# Tuning an antibody Fv against a Bacteroides DUF3791 protein

The target is a DUF3791 domain-containing protein from Bacteroides: MEQFSDNEIRYAVNSIAKDIITRLVEVEGLSILEAMRLFIQSETFAKLQNVKTGLVFQSYLYIYSFLENEMKKGISE

The starting Fv, numbered sequentially along each chain: VH: EVQLVESGGGLVQPGGSLRLSCAASGFTSKYFATHWVRQAPGKGLEWVAATSPFLGYTTYADSVKGRFTISADTSKNTAYLQMNSLRAEDTAVYYCARSPLLARFKIEYWGQGTLVTVSS VL: DIQMTQSPSSLSASVGDRVTITCRASQSVDNFLAWYQQKPGKAPKLLIYSATTLQSGVPSRFSGSRSGTDFTLTISSLQPEDFATYYCQQGKSGYTFGQGTKVEIK

This is the structural model for those sequences.
């Protein structure tokens, strides 16, 4: 039976979070604290933590695209 | 047709106080930082303060720490700059501006400014 | 604090000239550098961000480049509406503007 434990899921979430936070710092110019606060408070992070969404099984760049869309919602066109 | 409109500028004596407002319209995103940037007559731009309601984060330039307080009322889509213990060197046009959180370094939207004059 | 040293402080140019303005950061700011145009009595307008990326709606005669901590704004063929003051701004650590470069009609 292929099934991931809660610890394995938590490890995967933390690994993806590290990659996303690093990208926010290196590409978007946020400080570490700003990047952590932005991501942890995001709907994208909530979805990442919910294994039913399947995001934890995707690449961090795919998940980052969800964050980009979330942060652009409601920006004036 | 987004717009930032500053108000509350005027003449004030040294040591006095003034509160600036920045009303935003046409913005629907909560994912922004609001900045105050000032420009003394005939001089360059100086960043003053920023607040990010989504992040719960405020920062100040050293020249204004302890005297100025930036705040926001998200229900009114309005930011404020409370200026206390004003000095002659605080005389400037004060701009309200916004940057997206996913590129906070670029200050993309600007108001037209409000003049603050600190003079005896 | 990161200091931004902008040069020249002013220049005179004719319509059609190629104009270059430089900024030097006192330490690395990565690509977190923006360029602004300001006309008298008006708010600054964003031209370039991430050192080289043209803001939407800005004419393609404006370009930005980076070499280490040295940044350049280039106007390939100066137009009458480009006579203004230009500022660089770093956003790596805090927010610091250069002193400005006034571009005047020769």
């Amino acid at each position: 039976m292929e099934q991931f434990s809660d610890n394995e899921i938590r490890y995967a979430v933390n690994s993806i979070a590290k990659d996303i936070i690093t990208r926010l710092v290196e590409v978007e110019g946020l400080s570490i604290l700003e990047a952590m606060r932005l991501f942890i408070q995001s709907e994208t992070f909530a979805k990442l933590q919910n294994v039913k969404t399947g995001l934890v099984f995707q690449s961090y760049l795919y998940i980052y695209s969800f964050l980009e869309n979330e942060m652009k919602k409601g920006i004036s066109e | 047709e987004v717009q930032l409109v500053e108000s509350g500028g005027g003449l004030v004596q040294p040591g006095g106080s003034l509160r600036l407002s920045c009303a935003a319209s046409g913005f629907t995103s909560k994912y922004f930082a609001t900045h105050w940037v000032r420009q003394a007559p005939g001089k360059g731009l100086e960043w003053v303060a920023a607040t990010s309601p989504f992040l719960g984060y405020t920062t100040y330039a050293d020249s204004v720490k302890g005297r100025f307080t930036i705040s926001a009322d998200t229900s009114k889509n309005t930011a404020y700059l409370q200026m206390n213990s004003l000095r002659a060197e605080d005389t400037a046009v004060y701009y309200c501006a916004r940057s997206p959180l996913l590129a906070r370094f670029k200050i993309e939207y600007w108001g037209q400014g409000t003049l603050v004059t600190v003079s005896s | 604090d990161i200091q931004m040293t902008q040069s020249p402080s002013s220049l005179s140019a004719s319509v059609g000239d190629r104009v270059t303005i430089t900024c030097r950061a006192s330490q690395s700011v990565d690509n977190f550098l923006a360029w602004y145009q300001q006309k008298p009595g008006k708010a600054p307008k964003l031209l370039i961000y991430s050192a080289t990326t043209l803001q939407s709606g800005v004419p393609s005669r404006f370009s930005g480049s980076r070499s280490g901590t040295d940044f350049t704004l280039t106007i390939s063929s100066l137009q009458p509406e480009d006579f203004a003051t230009y500022y660089c701004q770093q956003g790596k650590s805090g927010y610091t503007f250069g002193q400005g470069t006034k571009v005047e009609i020769k």

Every structure and binding outcome here is a computer prediction, not a measurement.

## Trial 1: Heavy-chain R104K

Heavy-chain R104K gives a better predicted binder, which becomes the current lead. Lysine keeps the salt bridge that arginine makes with target E34 and also rests against target L30. Its slimmer side chain may fit more easily beside the leucine while still reaching the acid.

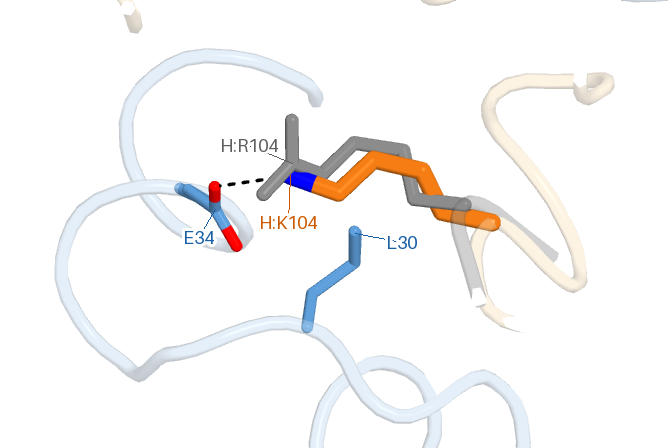
Heavy-chain R104K beside target L30 and E34, with the old side chain gray, the new one orange and target residues blue. Dashes in these pictures mark polar contacts in a single prediction; the text counts only contacts that most of the models share.

## Trial 2: Heavy-chain S29N and F54Y

With heavy-chain S29N and F54Y, the design is expected to be a stronger binder, and both carry forward. Heavy-chain Y54 keeps the ring's contacts with target L38 and Q41, while its hydroxyl adds hydrogen bonds to the backbone of target L38 and S42. Heavy-chain position 29 loses its contact with target I75. The tyrosine looks the likelier contributor, though it is not tested alone.

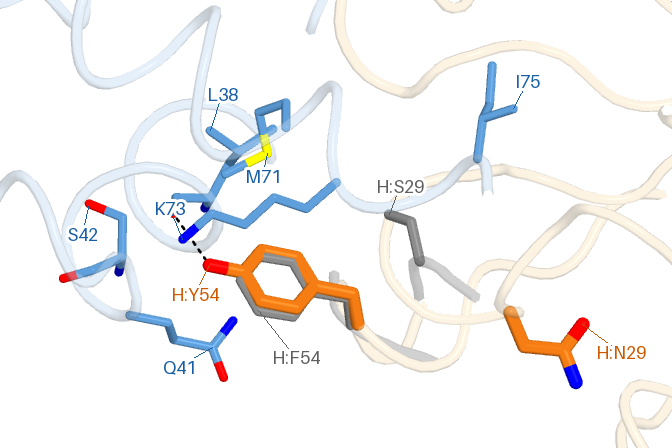
Heavy-chain F54Y and S29N with target L38, Q41, S42 and I75.

## Trial 3: Heavy-chain T28K and T34S, light-chain V29I

Combining heavy-chain T28K and T34S with light-chain V29I leaves predicted binding about the same, so the current lead stays. Heavy-chain K28 keeps a backbone-to-backbone hydrogen bond with target G74, which needs no particular side chain. The other mutated positions make no lasting target contact. Heavy-chain G26 and F32 lose contact with target S76 and I75 respectively, at no apparent net cost.

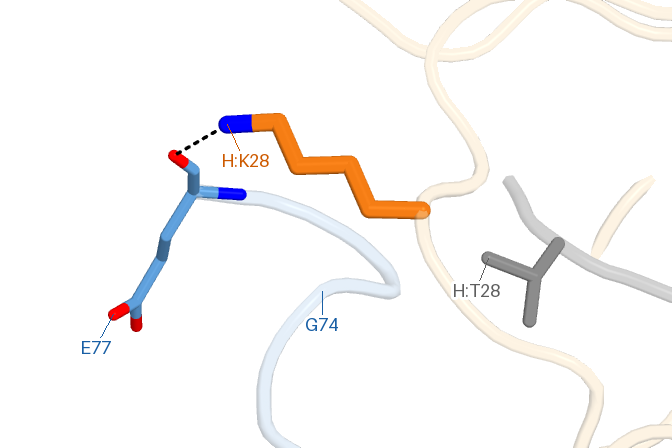
Heavy-chain T28K near target G74 and E77, with the old binder superimposed on the new pose.

## Trial 4: Heavy-chain T34S, Y57T and A103K

Heavy-chain T34S, Y57T and A103K make a better predicted binder that takes over as the current lead. Heavy-chain K103 retains alanine's backbone hydrogen bond to target E28, and now also lies along that glutamate and forms a salt bridge. This plausibly outweighs the packing against target E34 that the smaller heavy-chain T57 mostly gives up, although the effects are not separated. Heavy-chain S34 stays off the interface.

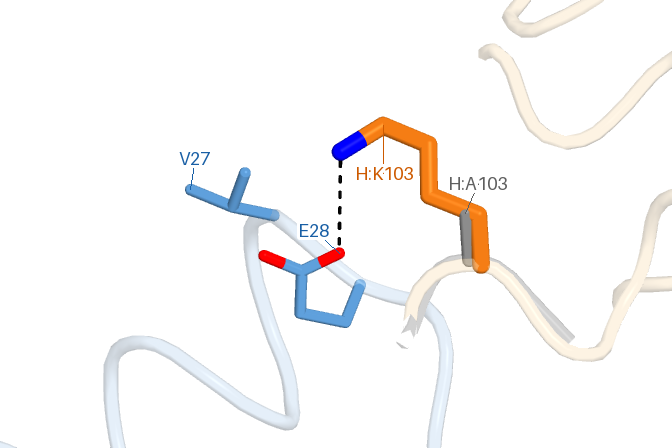
Heavy-chain A103K with target V27 and E28.

## Trial 5: Heavy-chain Y54N and T57H, light-chain F32Y

A much weaker binder is expected from heavy-chain Y54N and T57H plus light-chain F32Y. Heavy-chain N54 keeps only its backbone hydrogen bond to target Q41, losing the ring's packing and the hydroxyl's bonds. Heavy-chain K103, K104 and F105 also shed contacts around target E28 and L30. Heavy-chain H57 meets target E34 and light-chain Y32 bonds to the backbone of target V27, but these gains evidently fall short.

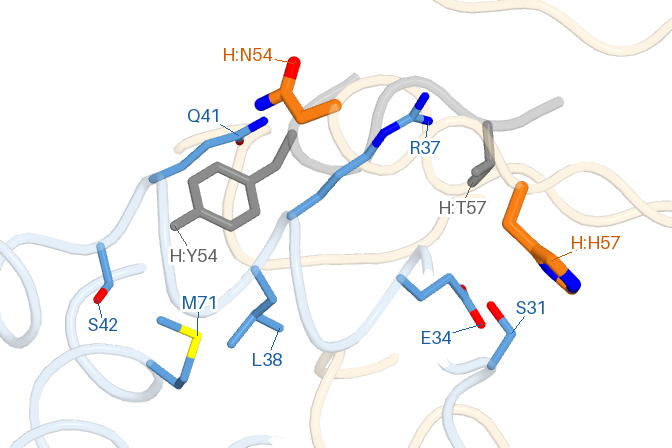
Heavy-chain Y54N and T57H with target E34, L38, Q41 and S42.

## Trial 6: Heavy-chain Y54L and L55I

The heavy-chain Y54L and L55I variant is a poorer predicted binder than the current lead. Heavy-chain I55 preserves leucine's contacts and adds packing against target R37. Heavy-chain L54, however, no longer reaches target L38 and has no hydroxyl for the backbone there or at target S42. This suggests that hydrophobicity alone cannot replace tyrosine, though contacts lost at target E28 may also matter.

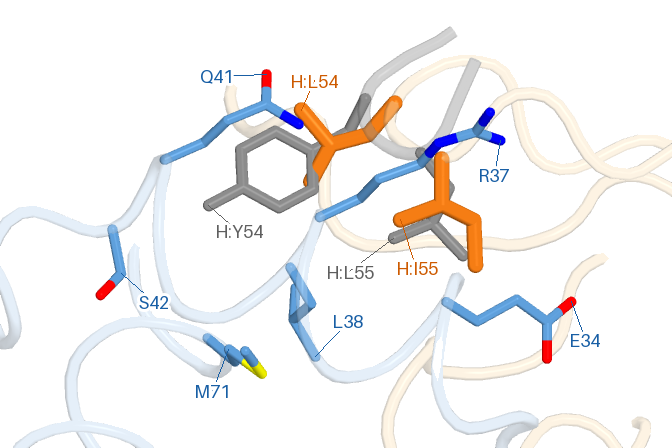
Heavy-chain Y54L and L55I with target E34, R37, L38, Q41 and S42.

## Trial 7: Heavy-chain Y54E and L55D

Introducing heavy-chain Y54E and L55D yields a far poorer predicted binder. The complex cannot be modelled reliably, so the new contacts are unknown. The old side chains cover target L38, and carboxylates would probably be costly to bury there, especially close to target E34.

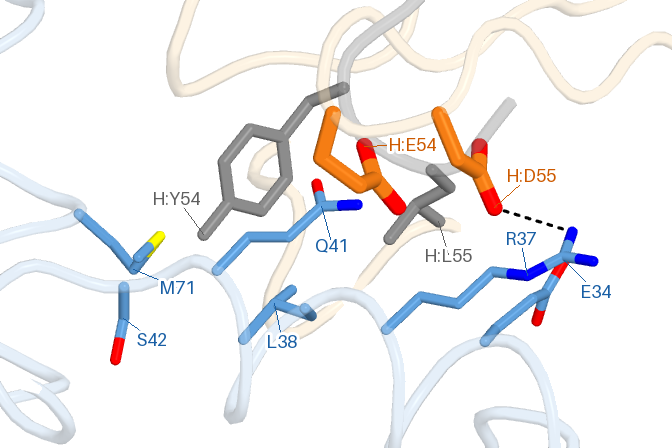
Heavy-chain Y54E and L55D with target E34, R37, L38 and Q41.

## Trial 8: Light-chain F32M

Light-chain F32M alone is expected to make a weaker binder. Methionine touches target G29 just as phenylalanine does, so the direct contact does not explain the result. Heavy-chain F105 loses its packing against target E28, hinting that the light-chain ring helps position the neighboring loop.

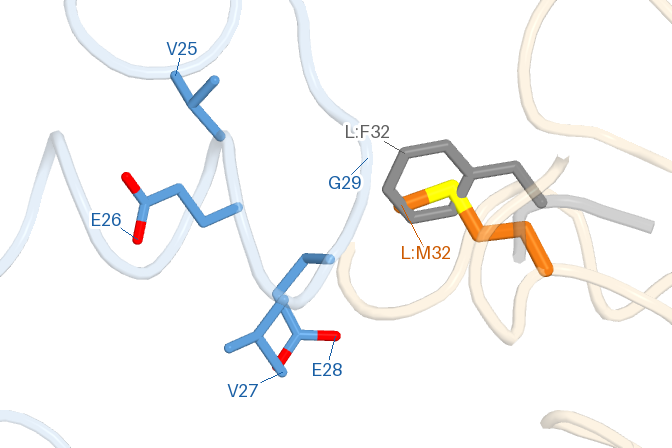
Light-chain F32M beside target V25 through G29.

## Trial 9: Heavy-chain N29S, K103A and K104P

Together, heavy-chain N29S, K103A and K104P produce a much poorer predicted binder. Removing the lysines removes the salt bridges to target E28 and E34, a likely cause, although the proline still contacts target L30.

In the current lead, heavy-chain N29 now hydrogen bonds to the backbone of target M71 and K73, and serine keeps only the latter bond. Heavy-chain G26 and T28 also lose their backbone pairing with the target, so the cost may be spread across loops.

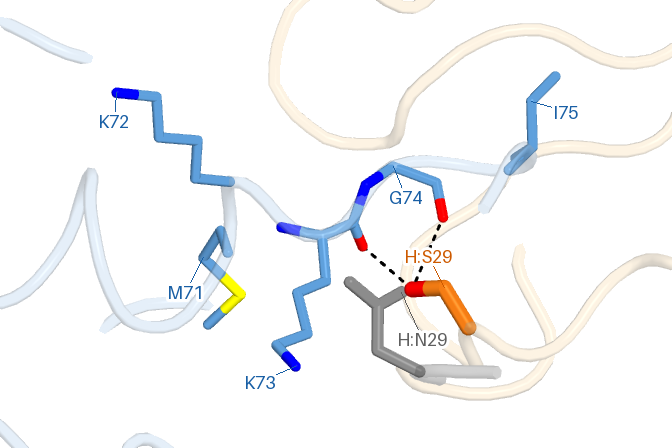
Heavy-chain N29S beside target M71 through I75.

## Trial 10: Heavy-chain N29S and Y31E, light-chain F32M

The design carrying heavy-chain N29S and Y31E with light-chain F32M is expected to be a far weaker binder. No trustworthy bound arrangement emerges. In the current lead, heavy-chain Y31 hydrogen bonds to target E70 and lies against target E70 and M71. Glutamate would remove that ring and face a like charge, probably compounding the penalty already seen for light-chain F32M.

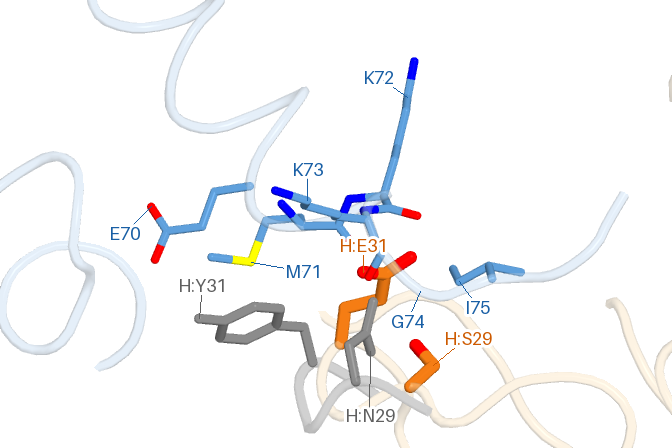
Heavy-chain Y31E and N29S near target E70 through I75, with the variant superimposed on the earlier design's pose.

## Trial 11: Heavy-chain L102E

The single mutation heavy-chain L102E makes a far poorer predicted binder. Leucine nestles among target E28, E68 and M71, whereas glutamate keeps only the methionine contact. Heavy-chain Y54, K103 and K104 lose contacts too. Repulsion from the target's glutamates is the likely reason: their carbon stems can support a hydrophobic neighbor, but their tips disfavor another acid.

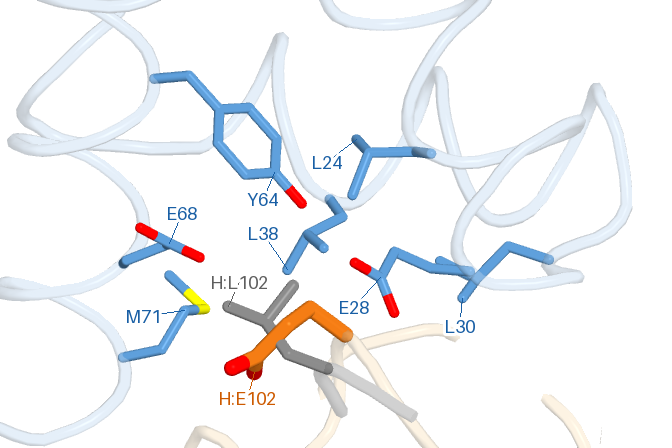
Heavy-chain L102E with target E28, L30, E68 and M71.

## Trial 12: Heavy-chain T28K, P53E and P100K

A stronger binder is expected from heavy-chain T28K, P53E and P100K, and all three enter the current lead. Heavy-chain K100 settles against target I75, which proline only grazes. Heavy-chain K28 keeps the backbone pairing with target G74 but loses threonine's side-chain hydrogen bond, and heavy-chain position 53 has no persistent contact before or after. The added packing may explain the gain, but no mutation is isolated.

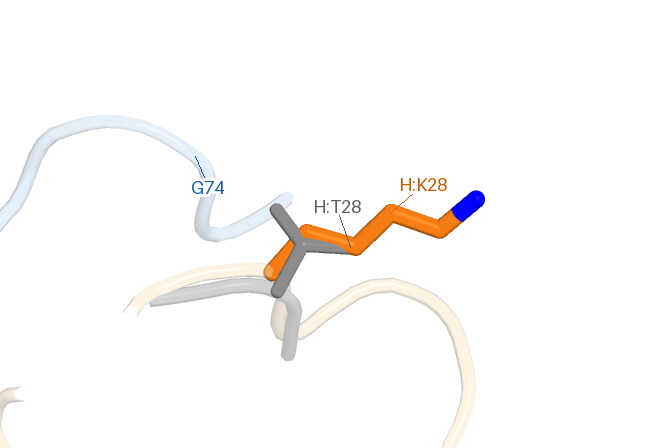
Heavy-chain T28K with target G74.

## Trial 13: Heavy-chain G26L and Y31V

Heavy-chain G26L and Y31V result in a poorer predicted binder. Heavy-chain L26 keeps its backbone bond to target S76 and adds packing there. Heavy-chain V31 still meets target M71 but loses target E70, while heavy-chain N29 loses its bonds to the target backbone. Shrinking the tyrosine seems the more probable cause.

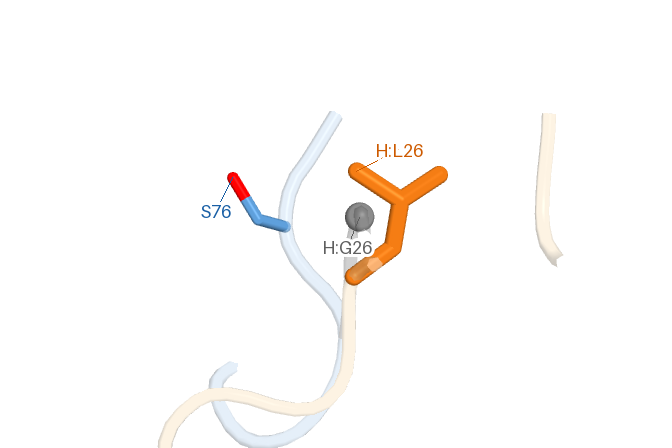
Heavy-chain G26L with target S76.

## Trial 14: Heavy-chain Y31N, K100E and K103Q

With heavy-chain Y31N, K100E and K103Q, the Fv is expected to be a much weaker binder. Heavy-chain N31 loses target E70 and M71, heavy-chain E100 leaves target I75, and neutral heavy-chain Q103 only brushes target E28. The mutations also make the binder more negative opposite an acidic surface, which may add to the penalty.

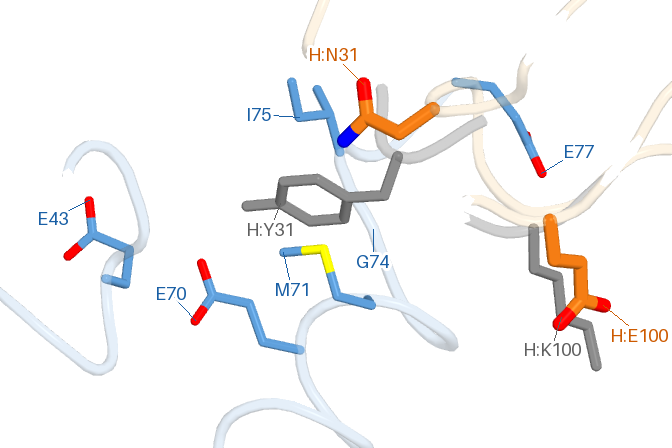
Heavy-chain Y31N and K100E with target E70, M71, I75 and E77.

## Trial 15: Heavy-chain F27T, N29W and K100N

Heavy-chain F27T, N29W and K100N add up to a poorer predicted binder. Heavy-chain positions 27 and 100 both stop covering target I75, and the tryptophan makes no stable contact in place of asparagine's hydrogen bonds. Backbone pairing with target G74 and S76 disappears as well. A new bond from heavy-chain N100 to the backbone of target M71 apparently cannot compensate.

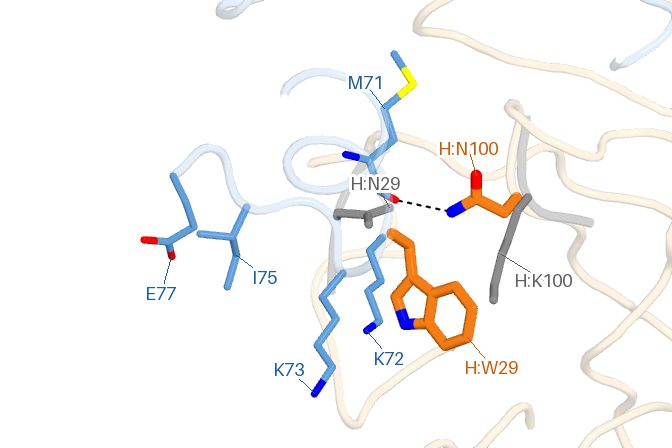
Heavy-chain N29W and K100N with target M71, K73 and I75.

## Trial 16: Heavy-chain F27I, K28L and Y31K

The combination of heavy-chain F27I, K28L and Y31K is expected to give a weaker binder, so the current lead stays. Heavy-chain K31 forms salt bridges with target E43 and E70. However, heavy-chain I27 and L28 only skim target I75 and S76, and the backbone bond to target G74 is gone, along with some contacts at target E28. These losses may mask any benefit from the lysine.

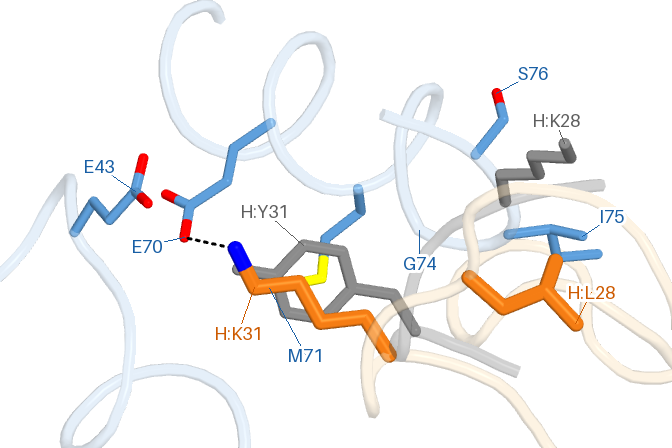
Heavy-chain Y31K and K28L with target E43, E70, G74, I75 and S76.

## What this target wants from a binder

The best design comes from trial 12 and is a far better predicted binder than the start. It carries heavy-chain T28K, S29N, T34S, P53E, F54Y, Y57T, P100K, A103K and R104K, with the light chain unchanged.

Its sequence: VH: EVQLVESGGGLVQPGGSLRLSCAASGFKNKYFASHWVRQAPGKGLEWVAATSEYLGTTTYADSVKGRFTISADTSKNTAYLQMNSLRAEDTAVYYCARSKLLKKFKIEYWGQGTLVTVSS VL: DIQMTQSPSSLSASVGDRVTITCRASQSVDNFLAWYQQKPGKAPKLLIYSATTLQSGVPSRFSGSRSGTDFTLTISSLQPEDFATYYCQQGKSGYTFGQGTKVEIK

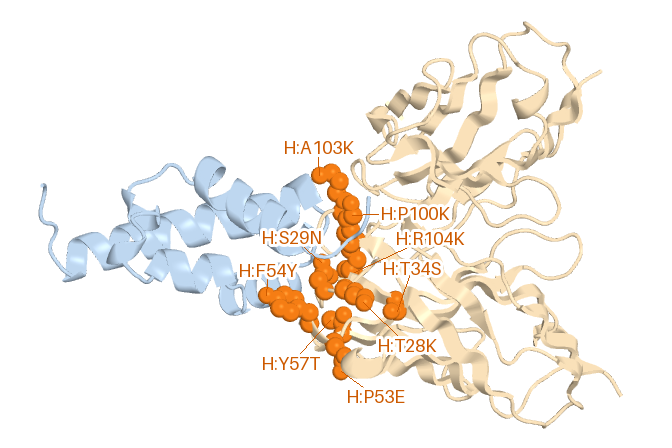
The final complex, with the target pale blue, the binder pale orange and side chains that differ from the start as orange spheres.

The predictions favor a heavy-chain CDR3 loop that combines hydrophobic and positive side chains. Heavy-chain L101 covers target L38, heavy-chain L102 sits among target E28, E68 and M71, and heavy-chain K103 and K104 pair with target E28 and E34. Nearby, phenylalanine is preferred to methionine at light-chain position 32.

They also favor tyrosines that both pack and hydrogen bond: heavy-chain Y54 at target L38, Q41 and S42, flanked by hydrophobic heavy-chain L55, and heavy-chain Y31 at target E70 and M71. Along the target's C-terminal loop, heavy-chain F27 and K100 cover target I75, while heavy-chain G26, K28 and N29 bond to the target backbone. These preferences are inferred from combined mutations, so they are less certain.

The predictions argue against shrinking those tyrosines, removing the salt-bridging lysines or disturbing the backbone pairing. Above all, they disfavor new acids at contact positions: every such variant is a far poorer predicted binder, whereas heavy-chain E53, which makes no lasting target contact, is tolerated.